Nanobody variants against a putative pre-16S rRNA nuclease

Target, the putative pre-16S rRNA nuclease: MSRILAIDYGKKRTGVAVTDVLQIIANGLTTVPTHQLLDFILKYVEKEPVERIIVGHPKQMNNQESENMRNIVPFVNQLRKKIPDIPVEFVDERFTSVLAHQAMLDGGLKKKDRQNKALVDEISATIILQSYLESKKYI

Starting nanobody, numbered sequentially along the chain: QLQLVESGGGLVQAGGSLRLSCTASGSAYAMGWFRQGPGKEREFVASINRNGSIIYYVDSVKGRFTISRDNAKNTLYLQMNSLKSEDTAVYYCAAANVVGFRVTEHWGKGTRVTVSS

Predicted starting complex, target first:
Amino acid sequence: MSRILAIDYGKKRTGVAVTDVLQIIANGLTTVPTHQLLDFILKYVEKEPVERIIVGHPKQMNNQESENMRNIVPFVNQLRKKIPDIPVEFVDERFTSVLAHQAMLDGGLKKKDRQNKALVDEISATIILQSYLESKKYI
Amino acid sequence: QLQLVESGGGLVQAGGSLRLSCTASGSAYAMGWFRQGPGKEREFVASINRNGSIIYYVDSVKGRFTISRDNAKNTLYLQMNSLKSEDTAVYYCAAANVVGFRVTEHWGKGTRVTVSS
């Protein structure tokens, strides 16, 4: 058992989160430009043990979200070819940006910080990962 | 800086039992055990959250090892039963906490367990 990595795939930017070494806590890692995401993941898994990658999968979308899905599938196919030993799993990410914004309000973040798009992307990835960890505790 | 001190390691015959302890200098949300055998990479053994509602084990120790904690004493335990020679390793205590929006990770120096056949 090793870290679980989560991504909140976006057209321009992608939020990334990972678990702690004990798989108890979801933690924001970074936000990267999406065109650099594959290289970032390949370099990360060379240095840190990762047992699984989870990818947010919006199920109901406007036109912009539909275009984003056209990019996610080829990206995941390429990722699976490059690191076939690490399973890649889709999870429902609908409303994660809304939940991330609400979590920031509940946590007392200032308005200036809530408008930081990179921070919001990291928190969205963290919420995806936390939800996944909650679902797996019944295994 | 959270400090972690392991104890209870030693030499034991195969089939025997040991109980490891790890005392933390303060509270921790998550605690667990890793081990590193001779010539091997460090591997996860077990983990537990604050109230014990989430517990994980590596498959090779399920049914033989039991993780527990005493939060009043800031102490983590690993009860190791039916020990095998492949359990020979340095056992490390690990802890994770949350400060702000970031997780901090902390490690002990380890305690040696040797299982003779």

All structures and binding outcomes here are computer predictions, not measurements.

1. Binder E105, in the CDR3 loop, forms a salt bridge with target R3, hydrogen-bonds to the V21 backbone, and touches V21 and the like-charged D20. Is binding preserved, improved, or reduced following E105→T? Prediction: Reduced. The variant has no reliable placement on the target. Short, neutral threonine probably loses more in polar bonds than it gains by relieving charge repulsion. The starting design remains the parent sequence.

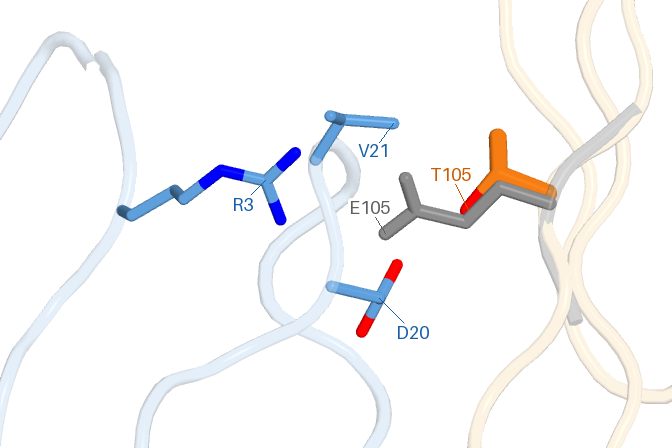
E105→T overlaid on the parent pose, with the old side chain gray, the new one orange, and target R3, D20 and V21 blue. Throughout, dashed lines are the polar contacts of just the one model drawn; the text goes by what most predictions agree on, which may be fewer bonds.

2. Binder Y29, in CDR1, rests against target loop residues I24 and I25. If the binder carried Y29→T, would binding get stronger? Prediction: Yes, it would get stronger. T29 keeps only the I25 contact. That alone does not explain the gain, though a compact side chain may fit beside the loop more easily than a ring. The parent sequence now carries T29.

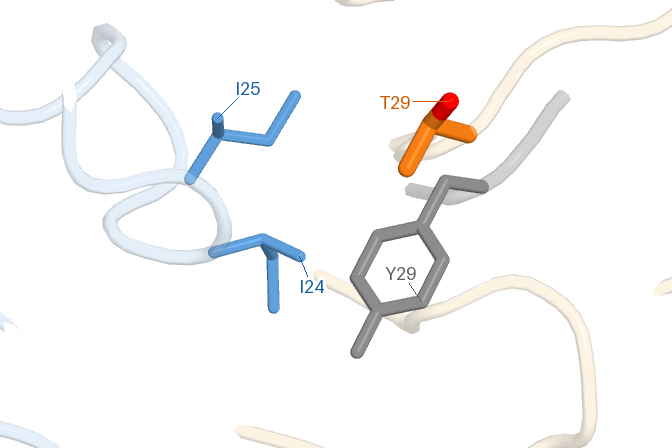
Y29→T beside target I24 and I25.

3. Binder G32, on the strand after CDR1, only grazes target L22. What happens to binding when the binder carries G32→S? Prediction: Binding probably deteriorates. The nanobody docks differently, with S32 against target F95. Even a small side chain may be hard to accommodate in the original arrangement, and glycine stays.

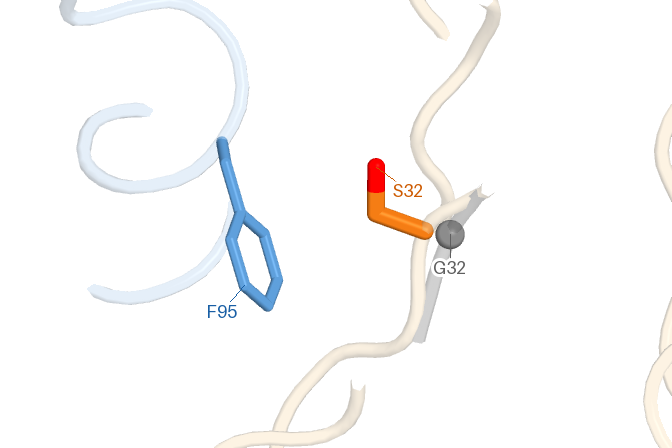
G32→S near target F95, with the parent overlaid on the variant's pose.

4. Binder M31, at the end of CDR1, makes marginal contact with target L22. Does M31→I improve binding, or is it a liability? Prediction: It's a serious liability. No convincing complex emerges. So faint a contact cannot explain the loss, but this position usually faces the nanobody core, where a branched isoleucine could distort the binding face.

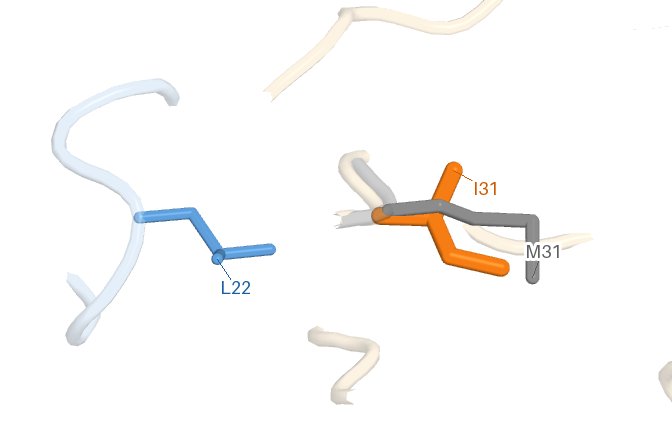
M31→I overlaid on the parent pose, near target L22.

5. Binder Y56, just past CDR2, lies against target M1, Q23 and I24. Is binding preserved, improved, or reduced following Y56→M? Prediction: Greatly reduced. The binder's position on the target becomes uncertain. Methionine is hydrophobic but flexible, and probably cannot substitute for a flat ring spanning these residues.

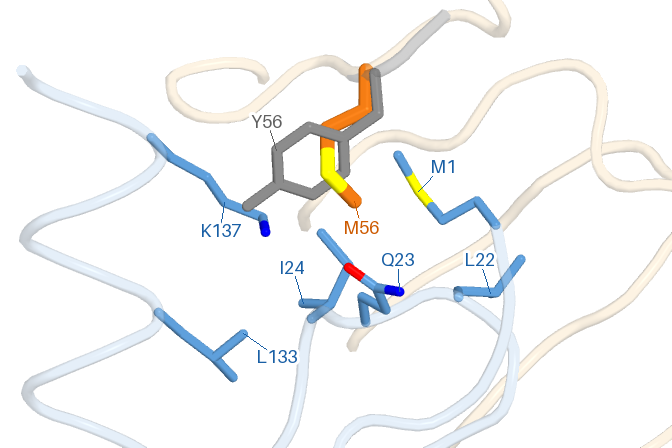
Y56→M with target M1, L22, Q23, I24, L133 and K137.

6. Binder A95, at the base of CDR3, just brushes target L22. If the binder carried A95→G, would binding get stronger? Prediction: No, it would stay about the same. G95 makes no consistent target contact, which suggests that the lost methyl group contributes little. The parent sequence keeps alanine.

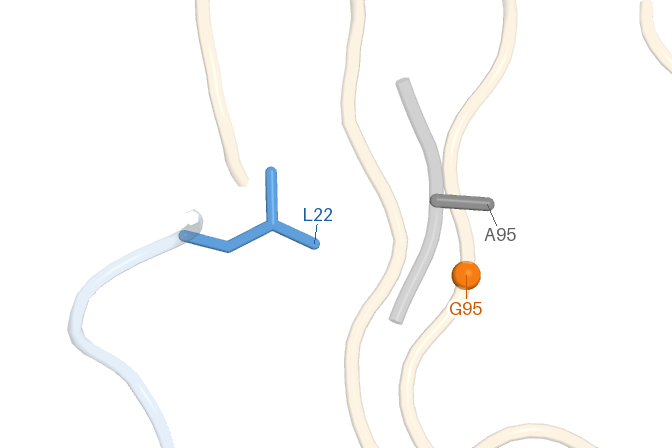
A95→G near target L22.

7. Binder Y56 presents a hydroxyl-bearing ring to target M1, Q23 and I24. What happens to binding with Y56→F? Prediction: Binding probably deteriorates. F56 touches the same residues, but the binder shifts and its F101 backbone loses a hydrogen bond to target N27. The loss is milder than with methionine, suggesting that the ring supplies packing while the hydroxyl helps set the orientation.

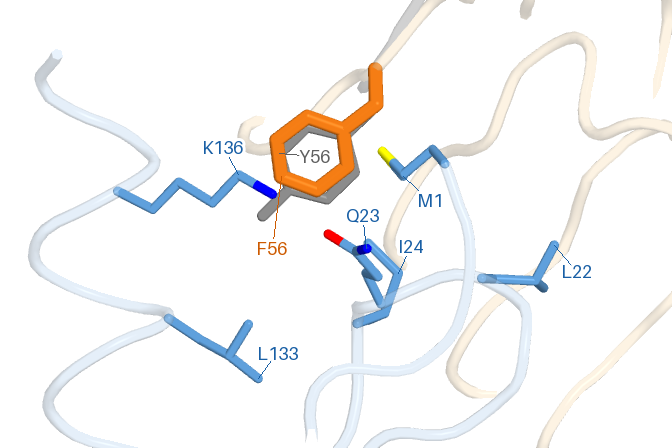
Y56→F with target M1, L22, Q23, I24, L133 and K136.

8. Binder G32 has no side chain and hardly reaches target L22. Does G32→M improve binding, or is it a liability? Prediction: It's a major liability. No dependable binding arrangement is found. Methionine suits leucine chemically, so lack of room is the likelier problem.

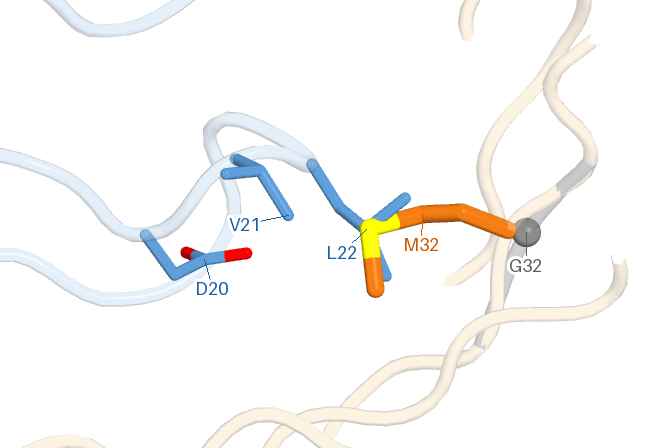
G32→M overlaid on the parent pose, with target D20, V21 and L22.

9. Binder S47, just before CDR2, touches target L22 and hydrogen-bonds to its backbone. Is binding preserved, improved, or reduced following S47→F? Prediction: Sharply reduced. The variant cannot be placed with confidence. Phenylalanine has no hydroxyl for that bond, and its bulk probably keeps the target loop from settling against the binder.

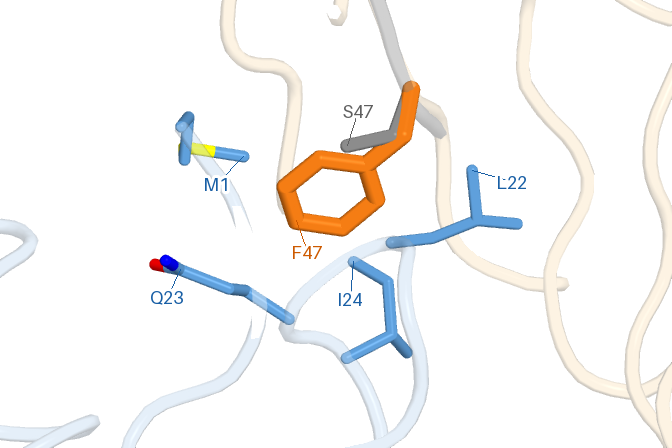
S47→F overlaid on the parent pose, with target M1, L22, Q23 and I24.

10. Binder G32 lightly touches target L22, on the loop that also holds the acidic D20. If the binder carried G32→K, would binding get stronger? Prediction: No, it would weaken greatly. No well-defined complex results. Any attraction to D20 is probably outweighed by the cost of burying a long, charged side chain in a tight space.

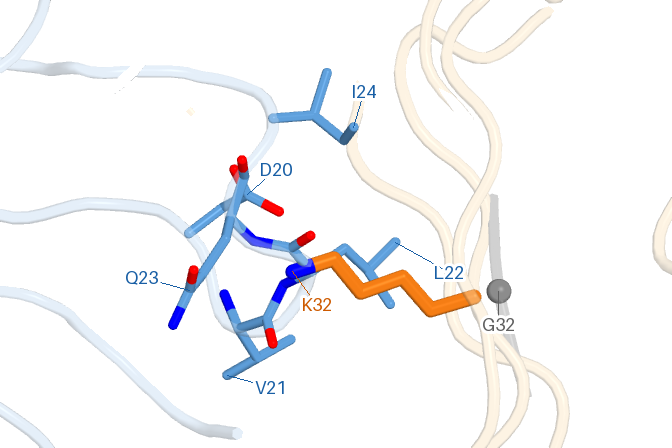
G32→K overlaid on the parent pose, with target D20 through I24.

11. Binder N49, in CDR2, sits against target I24. What happens to binding with N49→Q? Prediction: Binding probably deteriorates severely. The docking becomes unreliable. Glutamine keeps the amide and adds one methylene group, so the fit here appears to depend on length as well as chemistry.

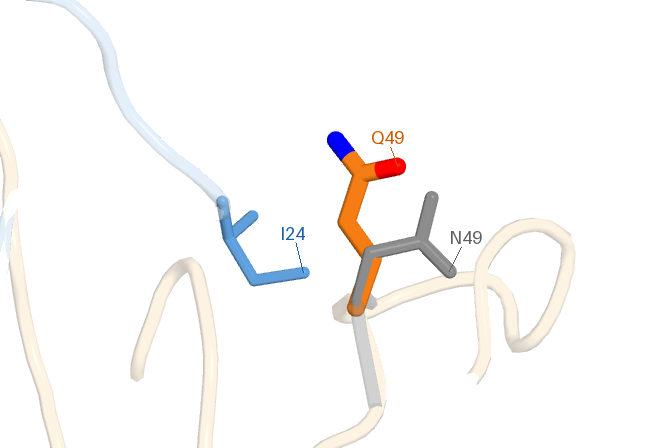
N49→Q overlaid on the parent pose, beside target I24.

12. Binder F101, in CDR3, hydrogen-bonds through its backbone to target strand residue N27. Does F101→Y improve binding, or is it a liability? Prediction: Neither; it's about neutral. Y101 keeps the bond and also reaches target L109, but the added contact brings no evident benefit. The backbone may be what matters here, and the parent sequence is unchanged.

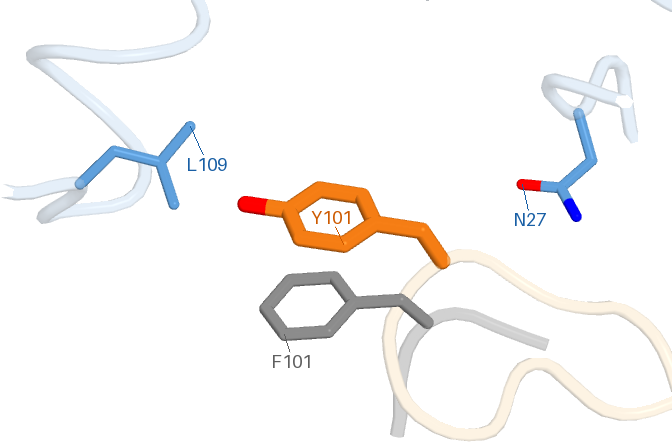
F101→Y with target N27 and L109.

13. Binder F101 meets target N27 through its backbone, while its ring has no steady partner on the target. Is binding preserved, improved, or reduced following F101→G? Prediction: Improved. G101 retains the hydrogen bond, and binder E105 again lies near the like-charged target D20. These contacts do not account for the gain. Glycine may let CDR3 bend more comfortably while removing an unused ring. G101 joins T29 in the parent sequence.

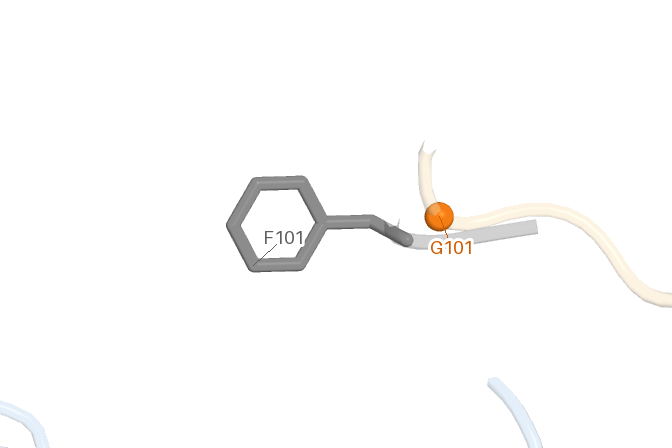
F101→G, with no target residue near enough to be drawn.

14. Binder G32 sits at the fringe of contact with target L22. If the binder carried G32→Y, would binding get stronger? Prediction: No, it would be far weaker. There is no trustworthy bound structure. A rigid aromatic ring probably takes up space that the target loop needs.

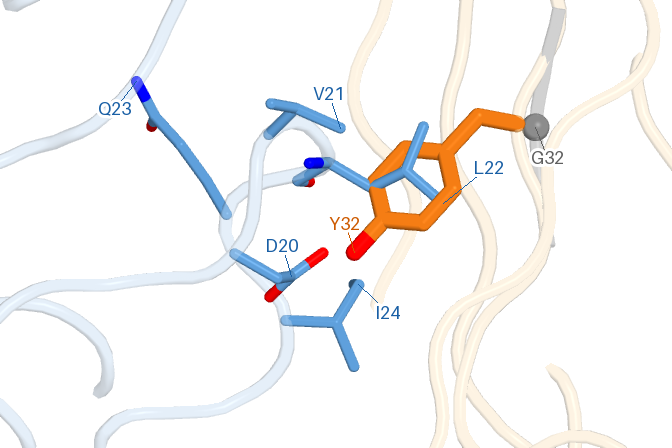
G32→Y overlaid on the parent pose, with target D20 through I24.

15. Binder A30, in CDR1, nestles against target I24. What happens to binding with A30→V? Prediction: Binding probably deteriorates sharply. The nanobody finds no clear seat on the target. Valine is nonpolar like alanine, so its extra methyl groups likely overfill a snug site.

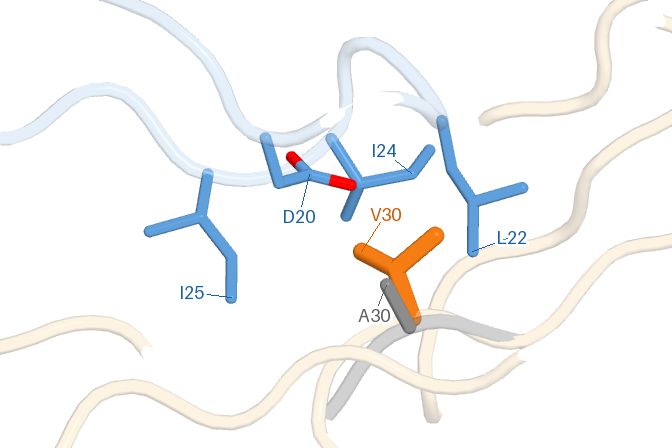
A30→V overlaid on the parent pose, with target D20, L22, I24 and I25.

16. Binder Y56 covers target M1, Q23 and I24. Does Y56→E improve binding, or is it a liability? Prediction: It's a severe liability. The binder adopts another pose, in which E56 touches target V98. A charged carboxylate is probably a poor substitute for a ring on the largely nonpolar original patch.

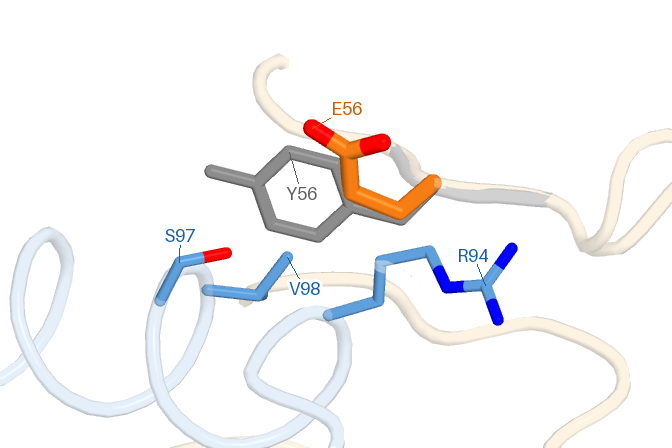
Y56→E near target R94, S97 and V98, with the parent overlaid on the variant's pose.

17. Binder G32 makes only glancing contact with target L22. Is binding preserved, improved, or reduced following G32→R? Prediction: Greatly reduced. No credible docking emerges. Nonpolar, aromatic and basic side chains all fare very poorly here, and small serine less so, which points to size as the main constraint.

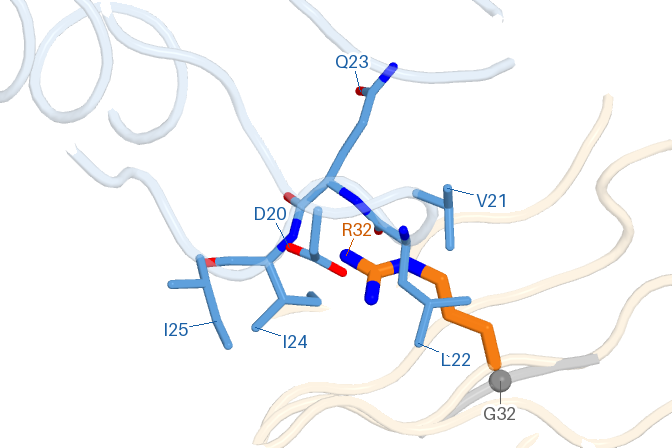
G32→R overlaid on the parent pose, with target D20 through I25.

18. Binder V103, in CDR3, contacts target D20 and N27. If the binder carried V103→I, would binding get stronger? Prediction: Yes, it would get stronger. I103 keeps those contacts and adds target V18, T19 and I25. Its extra carbon appears to fill space where the target loop meets the flanking strands. The replacement enters the parent sequence.

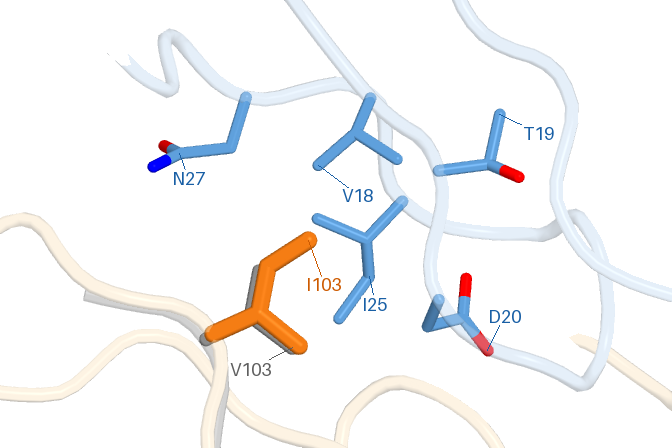
V103→I with target V18, T19, D20, I25 and N27.

The best design of the series carries Y29→T + F101→G + V103→I and is predicted to bind far better than the start, with a confidently modelled interface.

Its sequence: QLQLVESGGGLVQAGGSLRLSCTASGSATAMGWFRQGPGKEREFVASINRNGSIIYYVDSVKGRFTISRDNAKNTLYLQMNSLKSEDTAVYYCAAANVVGGRITEHWGKGTRVTVSS

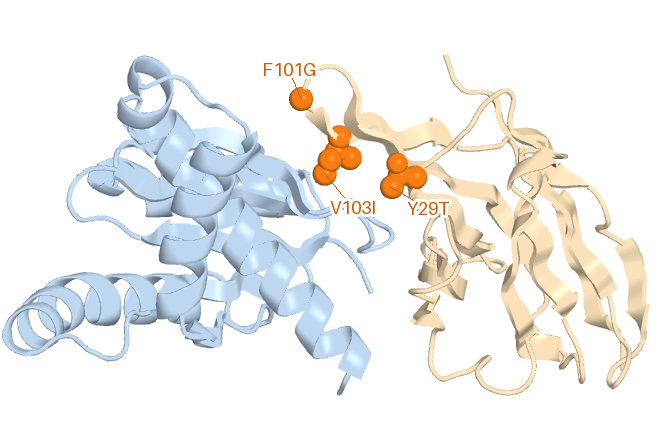
The whole final complex, with the target pale blue, the binder pale orange, and side chains that differ from the start as orange spheres.

The predictions favor a binder that closely cradles the target's largely hydrophobic loop from D20 to I25. Binder F34 and W107 meet target V21, while binder A30, F34, F44, S47 and A94 surround target L22. Binder A30, S47, N49, I54 and Y56 enclose target I24, and binder T29, V98 and I103 reach target I25. Several of these positions are never varied, so their roles rest on the modelled contacts alone.

Near the loop, the predictions favor small side chains: threonine over tyrosine at binder position 29, alanine at 30, glycine at 32, and asparagine over glutamine at 49. Position 56 does best with tyrosine's ring and hydroxyl together. The polar anchors to keep are binder S47, bonded to the target L22 backbone, and binder E105, paired with target R3 and the V21 backbone. In CDR3, glycine at 101 suffices for the backbone bond to target N27, and isoleucine at 103 broadens the packing.

The changes to avoid, because they are expected to weaken binding, are added bulk at binder positions 30, 32, 47 and 49, isoleucine in place of M31, and loss of Y56 or E105. A residue that scarcely touches the target may still have no room to grow. Among the positions varied, only 103 gains predicted affinity from a larger side chain.